# Fitting a Nanobody to a HicB-like Antitoxin, Residue by Residue

The target is a HicB-like antitoxin domain-containing protein from Catenulispora. HicB-type proteins are the antitoxin halves of bacterial toxin-antitoxin pairs. The binder is a nanobody, a single antibody domain that makes contact mostly through three loops, CDR1, CDR2 and CDR3.

Everything below, structures and outcomes alike, was computed rather than measured, so whether any of these designs truly binds is unknown.

Target sequence: MTGPATPETYRAIAELDGEWWVVTVPDLRGVYTQGRTYEQARAMARDAIATMLDTAPDRVAVAMEVRLPGHAEDTISEVARARAARDEAAAAEQRKLRESARRLKAAGVKVVDAAVLLGVSKQRVYQLLTDH

Starting nanobody: QVQLQESGGGLVQPGGSLRLSCAASGSISSLNRIGWYRQAPGKQREQVATILSGGPAYYADSVKGRFTISRDNAKNTVYLQMNSLKPEDTAVYYCNAAWPVGPTRGGASWGQGTQVTVSS

Predicted structure:
């Protein structure tokens, strides 16, 4: 959902330098900041962008990109991909459960038996048959 | 809240030098960042030099090699040494410092500004 109240989003690069997350903003020259934690670095980046633009911080949103030695940030992407695959498989399972519940009902199978056959609660079978 | 006061501005001929000072009302060693910005009439504000408390300093391309930012933590003061000044360096120069406010917010203070004029 986008609208007039949506803050403008700036891409920011966060890199470790010793104990600090150092932040730069490729599309806005002159913005440099840091934080002791990733969250603090994001907060300070929002403030630094607002400072450069002479605007309120609530008019700025930050899309942080992490860069680490040896592309160690790739492991973050690997987790995100694994999570997306899990979510996709869960969605596929729900579709198959709904289809199966309807087929079992059409075959005359009682809800109590359909629940056992599908490995779900009776309550869940009722939900599947009502599209919820 | 940190208060900042700039000094050291003035009128100088092209090729001349000035040293700006930014005196802080509190410890600058605890600040997240501190730096210099400038604004000429009718133009947008631009970053000149920024120093992070972790040590790195960053300069605008237009001033690299001519300007040097430094700090004296004992005096709670940040300096901008400006050499080989050009007419396009004419502006009001502002000091800005920033610090975290809890884990999710930042605070910042501006000084009042000091005028630098580079003219024959």
């Amino acid at each position: 959902m986008t609208g007039p109240a949506t803050p403008e989003t700036y891409r920011a690069i966060a890199e470790l330098d010793g104990e600090w997350w150092v932040v730069t903003v490729p599309d806005l020259r002159g913005v440099y900041t840091q934080g002791r934690t990733y969250e603090q670095a994001r907060a300070m980046a929002r403030d630094a962008i607002a400072t450069m633009l002479d605007t309120a911080p609530d008019r700025v949103a930050v899309a942080m990109e992490v860069r680490l030695p040896g592309h160690a940030e790739d492991t973050i992407s690997e987790v995100a991909r694994a999570r997306a695959a899990r979510d996709e498989a869960a969605a596929a399972e729900q579709r198959k459960l709904r289809e199966s519940a309807r087929r079992l009902k059409a075959a005359g199978v009682k809800v109590v038996d359909a629940a056992v056959l599908l490995g779900v609660s009776k309550q869940r079978v009722y939900q599947l048959l009502t599209d919820h | 809240q940190v208060q900042l006061q700039e000094s050291g501005g003035g009128l100088v001929q092209p090729g001349g030098s000035l040293r700006l000072s930014c005196a802080a009302s509190g410890s600058i060693s605890s600040l997240n960042r501190i730096g210099w910005y400038r604004q000429a009439p009718g133009k947008q504000r631009e970053q000149v030099a920024t120093i992070l408390s972790g040590g790195p300093a960053y300069y605008a391309d237009s001033v690299k090699g001519r300007f040097t930012i430094s700090r004296d933590n004992a005096k709670n003061t940040v300096y901008l040494q400006m050499n080989s000044l050009k007419p396009e360096d004419t502006a009001v120069y502002y000091c800005n410092a920033a610090w975290p406010v809890g884990p999710t917010r930042g605070g910042a203070s501006w000084g009042q500004g000091t005028q630098v004029t580079v003219s024959s």

Residues are numbered sequentially along each chain, not by an antibody numbering scheme.

In its modelled pose, the starting nanobody sat across strands and a helix of the target. From CDR1, N32 hydrogen-bonded to the target's T33 and Q34 and lay against M44, while R33 hydrogen-bonded to T33 and formed a salt bridge with D47. From CDR2, L52 rested on T33 and Q34, S53 hydrogen-bonded to Q34, and Y58 met the target's Y32. P100 in CDR3 nestled against Q40 and M44 on the helix. Framework residues filled in the edges, among them R45, paired with D54, and D61, paired with R29.

Each variant below was built on the incumbent, the best design up to that point.

## CDR3 and the CDR1 arginine

The first variant carried the swap A108→F in CDR3, and it is predicted to bind more weakly than the starting design. A108 had only grazed the target's D47, and F108 did no more than graze T51. The backbone of G106 gained a hydrogen bond to D47, but R33 lost its salt bridge with that same residue. A large aromatic ring probably suits this charged, polar spot poorly. The starting design remained the incumbent.

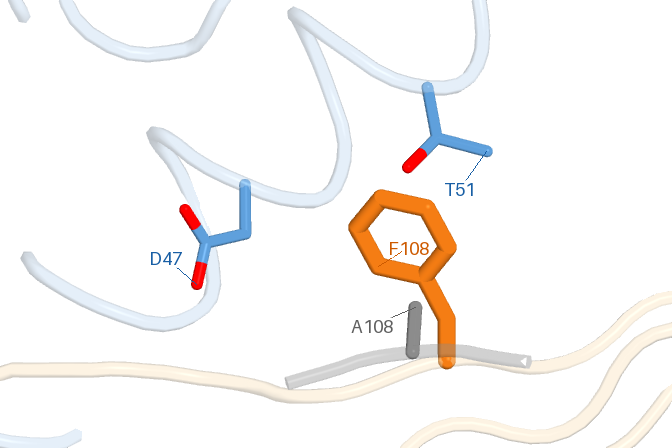
The A108→F swap, with the old side chain in gray, the new one in orange and the target's D47 and T51 in blue. Throughout, dashed lines are the polar contacts of just the one model drawn; a bond that most other predictions lack is treated as absent in the text.

Next came W99→G, also in CDR3, and by the model this variant is less likely to bind than the incumbent. W99 had made just a light contact with the target's M44, and G99 could not be placed with confidence. Glycine has no side chain to offer a greasy neighbor like methionine, though so slight a contact does not fully explain the loss. The incumbent stood.

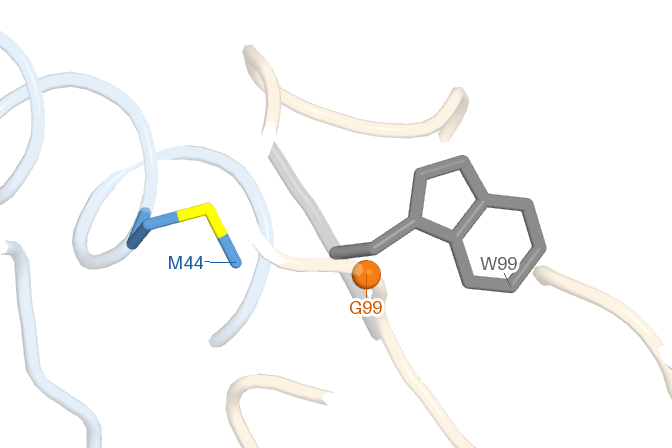
The W99→G swap beside the target's M44.

A double variant paired R33→S in CDR1 with A108→E in CDR3, and it is a far poorer predicted binder. R33 had held the target's D47 by a salt bridge, hydrogen-bonded to T33 and lain along A48. Neither new residue could be placed reliably. Serine cannot replace arginine's positive charge, and glutamate adds a negative one near D47, so either swap may have hurt; the pair cannot say which. It was not kept.

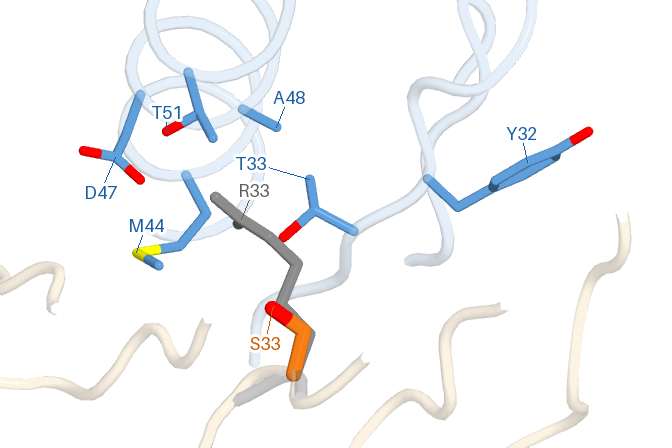
The R33→S swap, laid onto the earlier design's pose, with the target's Y32, T33, M44, D47, A48 and T51.

## The CDR2 edge, CDR1 and the target's strands

With P56→K, at the far end of CDR2, the variant is predicted to bind more tightly. P56 had only skimmed the target's D17, whereas K56 formed a salt bridge with it. Opposite charges offer a simple likely reason. This variant became the incumbent, so K56 was carried forward.

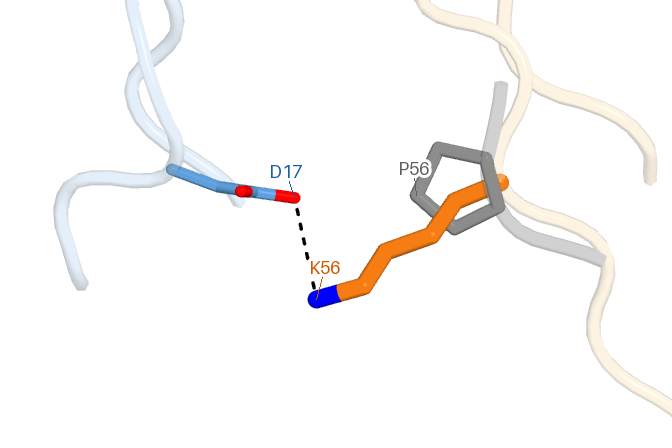
The P56→K swap facing the target's D17.

The swap R33→Y returned to CDR1, this time alone, and the model expects much weaker binding. The arginine's links to the target's T33, A48 and D47 were all at stake, and Y33 had no trustworthy position. Tyrosine is large and can hydrogen-bond, but it carries no positive charge to pair with D47, which may be what mattered. The incumbent kept R33.

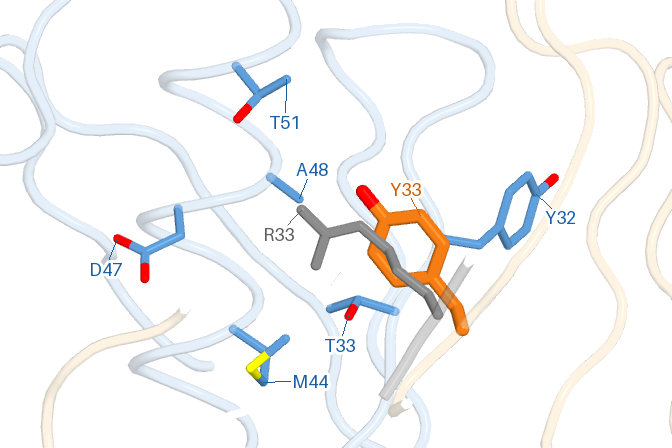
The R33→Y swap among the target's Y32, T33, M44, D47, A48 and T51.

In CDR2, Y58→W exchanged one aromatic residue for a larger one, and the result is a far poorer predicted binder. The contacts do not account for so large a drop: W58 still lay against the target's Y32 and added G30, and L52 also reached Y32. The one listed loss was the contact between the binder's Q47 and Y32. Y58 stayed.

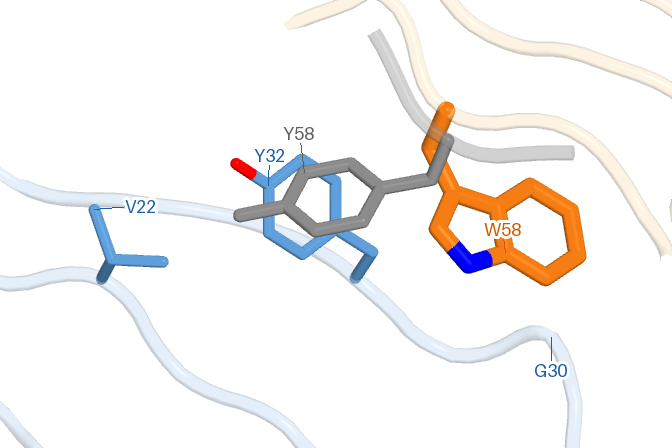
The Y58→W swap near the target's V22, G30 and Y32.

Another double variant joined N32→K in CDR1 to L52→Y in CDR2, and it is predicted to bind far more weakly. N32 had hydrogen-bonded to the target's T33 and Q34, and L52 had covered the same two residues with a greasy side chain. Neither replacement settled into a dependable position. Lysine is longer and charged, and tyrosine is bulkier than leucine, so either could have disturbed this spot. The two effects cannot be separated, and the incumbent was unchanged.

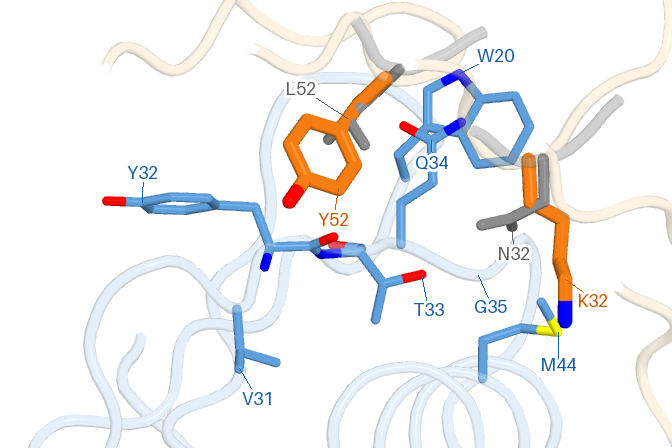
The N32→K and L52→Y swaps, laid onto the earlier design's pose, with the target's W20, V31, Y32, T33, Q34, G35 and M44.

The swap G54→I, in the middle of CDR2, gave a variant that is more likely to bind, by the model. G54 had brushed past the target's W20 and Q34. I54 settled against W20 and D17, and its backbone hydrogen-bonded to Q34. A greasy side chain beside a tryptophan probably helped. I54 joined K56 in the new incumbent.

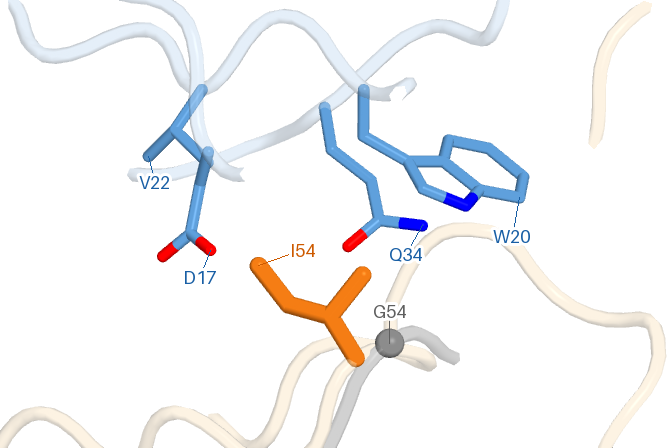
The G54→I swap with the target's D17, W20, V22 and Q34.

One more variant combined R33→I in CDR1 with P103→N in CDR3, and it is a much poorer predicted binder. I33 rested on the target's Y32 but lost the arginine's links to T33, A48 and D47. N103 swapped light touches on E39, Q40 and A43 for a light touch on D47. The whole pose shifted, and P100 and W110 lost contacts with the helix. Isoleucine cannot form a salt bridge, a plausible part of the cause, but the second swap clouds the picture. The incumbent held.

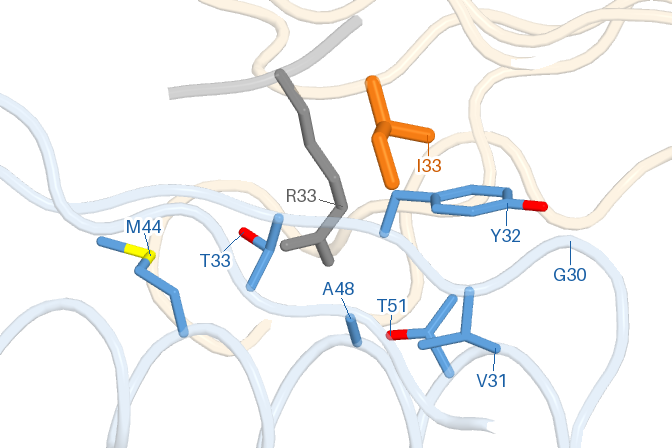
The R33→I swap with the target's G30, V31, Y32, T33, M44, A48 and T51.

## CDR3 over the helix

Two CDR3 swaps, A98→G and A108→N, came together, and the model favors this variant over the incumbent. G98 kept only a faint contact with the target's M44. N108, where alanine had merely grazed the helix, hydrogen-bonded to both D47 and T51, and the binder's N32 gained a hydrogen bond to Q40. A small polar side chain seems to suit D47 and T51, although the pair does not prove which swap helped. Both were carried forward.

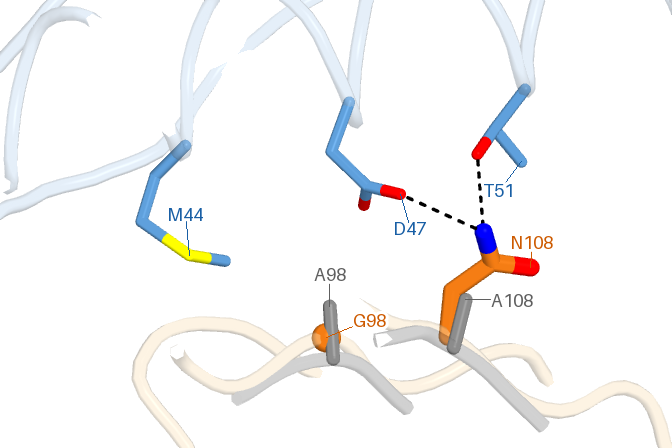
The A98→G and A108→N swaps with the target's M44, D47 and T51.

With T104→K, predicted binding was about level with the incumbent. K104 touched the target's A43 lightly, as T104 had, and also reached E39. Despite their opposite charges, no salt bridge with E39 appeared, which may be why little was gained. Elsewhere, the backbone of S53 lost its hydrogen bond to Q34. The incumbent kept T104.

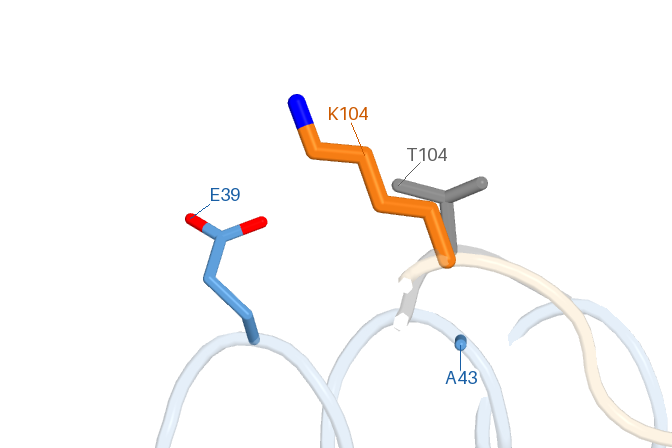
The T104→K swap near the target's E39 and A43.

## The heart of CDR2

The swap S53→L also left predicted binding roughly where it was. S53 had hydrogen-bonded to the target's Q34 through both its side chain and its backbone. L53 kept the backbone bond and laid its side chain on W20. A polar contact was apparently traded for a greasy one of similar worth. S53 remained.

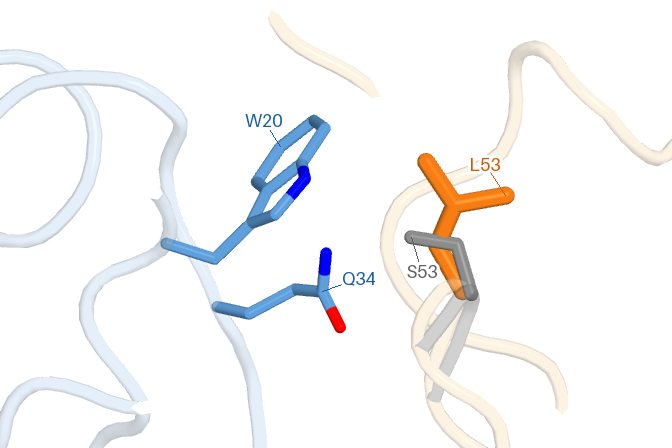
The S53→L swap with the target's W20 and Q34.

Next door, I54→P proved another near tie in predicted binding. P54 gave up the contact with the target's W20 and the backbone hydrogen bond to Q34, keeping only a light touch on D17. Meanwhile, N32 gained backbone hydrogen bonds to T33 and Q34, and R33 exchanged its hydrogen bond to T33 for one to T51. These gains may have offset the losses. I54 stayed in place.

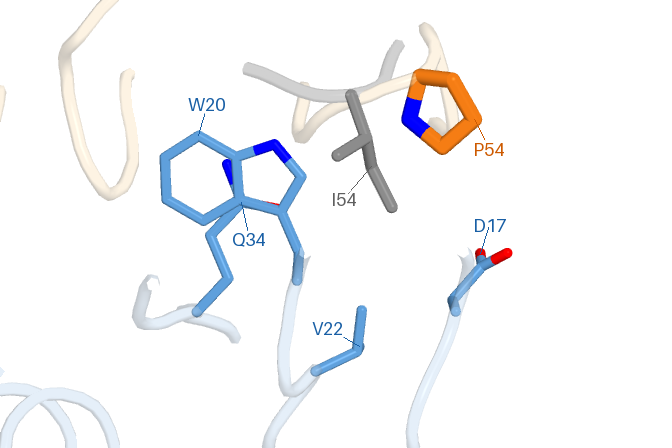
The I54→P swap with the target's D17, W20, V22 and Q34.

A CDR2 pair, T50→S with Y58→R, is predicted to bind more weakly. S50 only brushed the target's Y32, which T50 had lain against, while R58 still covered it. Hydrogen bonds to T33 and Q34 from R33, S53 and I54 disappeared. Serine is smaller than threonine and arginine lacks tyrosine's aromatic ring, so both may have weakened the fit around Y32. Neither swap can be blamed alone, and neither was kept.

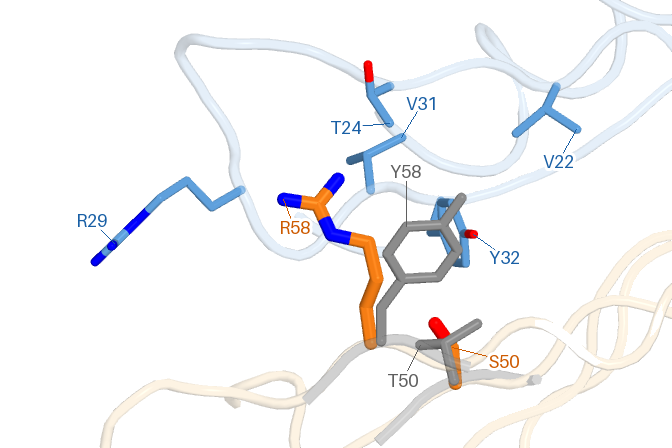
The T50→S and Y58→R swaps with the target's V22, T24, R29, V31 and Y32.

## The CDR3 glycine and the CDR2 leucine

In CDR3, G107→R produced a poorer predicted binder. G107 had touched the target's M44 and D47 lightly. R107 spread light contacts over D47, A50, T51, T55, A56 and P57, yet R45 lost its hydrogen bond to the backbone of T51, P100 lost M44, and N108 no longer lay against D47. The long side chain probably crowded its neighbors. G107 was retained.

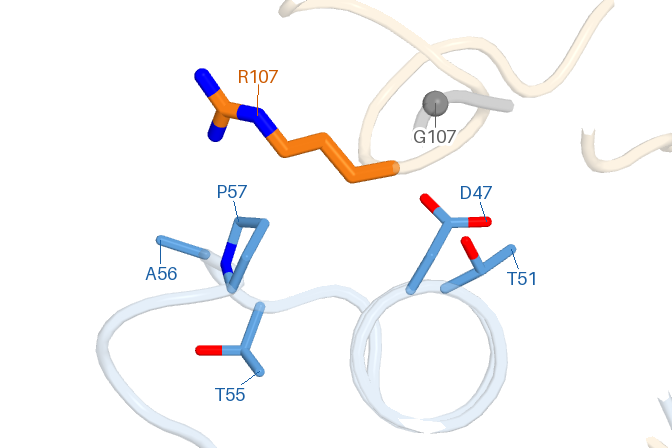
The G107→R swap, with the old binder laid onto the new pose, beside the target's D47, T51, T55, A56 and P57.

The neighboring swaps L52→F and S53→A, made together in CDR2, led to much weaker predicted binding. F52 still covered the target's T33 and Q34 and added Y32, but it lost V22. A53 leaned on W20 and gave up both of the serine's hydrogen bonds to Q34. R33 also lost its contacts with T33. Phenylalanine's extra bulk may have been the problem, but the pair leaves that open. The incumbent was unchanged.

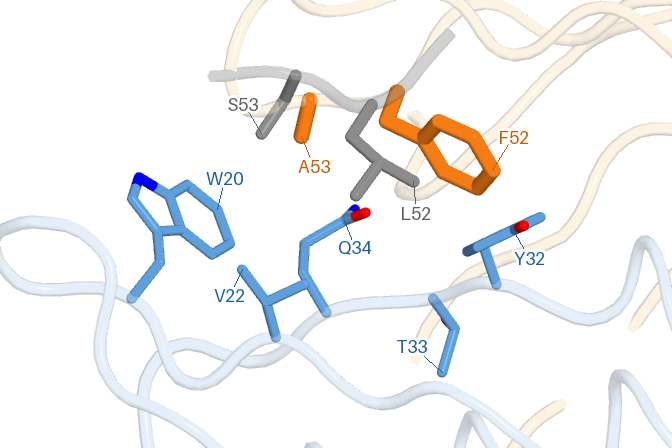
The L52→F and S53→A swaps with the target's W20, V22, Y32, T33 and Q34.

Changed by itself, L52→R gave a variant that is far less likely to bind, by the model. L52 had sat against the target's V22, T33 and Q34, and R52 lay on Y32 instead. R33 traded its hydrogen bond to T33 for one to T51, and Y37 lost M52. A long, charged side chain is probably a poor substitute for a compact, greasy one here. L52 was kept.

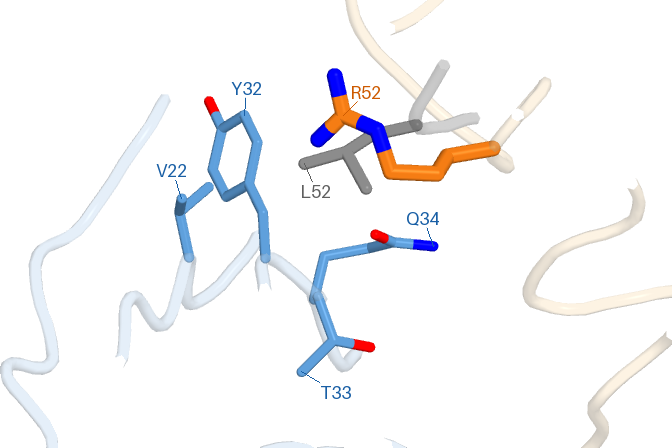
The L52→R swap with the target's V22, Y32, T33 and Q34.

## The whole interface

The best design overall was the incumbent carrying P56→K, G54→I, A98→G and A108→N, and it is predicted to bind far more tightly than the starting nanobody.

Best design: QVQLQESGGGLVQPGGSLRLSCAASGSISSLNRIGWYRQAPGKQREQVATILSIGKAYYADSVKGRFTISRDNAKNTVYLQMNSLKPEDTAVYYCNAGWPVGPTRGGNSWGQGTQVTVSS

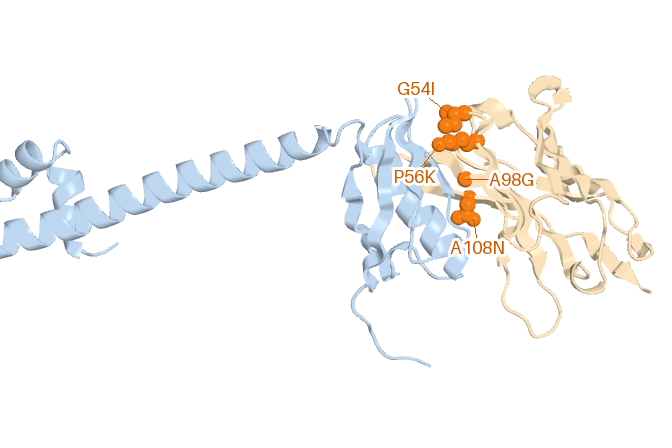
The whole complex, with the target in pale blue, the binder in pale orange and the side chains that differ from the start shown as orange spheres.

## What this target wants from a binder

The predictions favor a positive charge at binder position 33, where arginine pairs with the target's D47 and also meets T33 and A48. Tyrosine alone was far worse there, and serine and isoleucine were far worse in pairs. They also favor leucine at 52, compact and greasy, against V22, T33 and Q34. Arginine alone failed badly in the model, and tyrosine and phenylalanine did so alongside other swaps.

Around these two, tyrosine at 58 is favored against the target's Y32: tryptophan was much worse, even though it kept that contact. Lysine at 56 suits the acidic D17. At 54, isoleucine beat glycine, but proline did about as well as isoleucine, so contact with W20 looks helpful rather than essential. Position 53 took serine or leucine about equally. N32 hydrogen-bonds to the target and seems worth keeping, though it was only tested alongside a change at 52.

In CDR3, the predictions favor a small polar residue such as asparagine at 108, facing D47 and T51, with the caution that it arrived together with A98→G. Phenylalanine was worse there, and glutamate, tested only in a pair, looks risky beside an acidic residue. Keeping W99 and the slim G107 is also favored, while position 104 appears tolerant. Overall, the modelled interface rewards matched charges and close-fitting side chains, and it penalizes bulk or charge placed where a small or greasy residue already fits.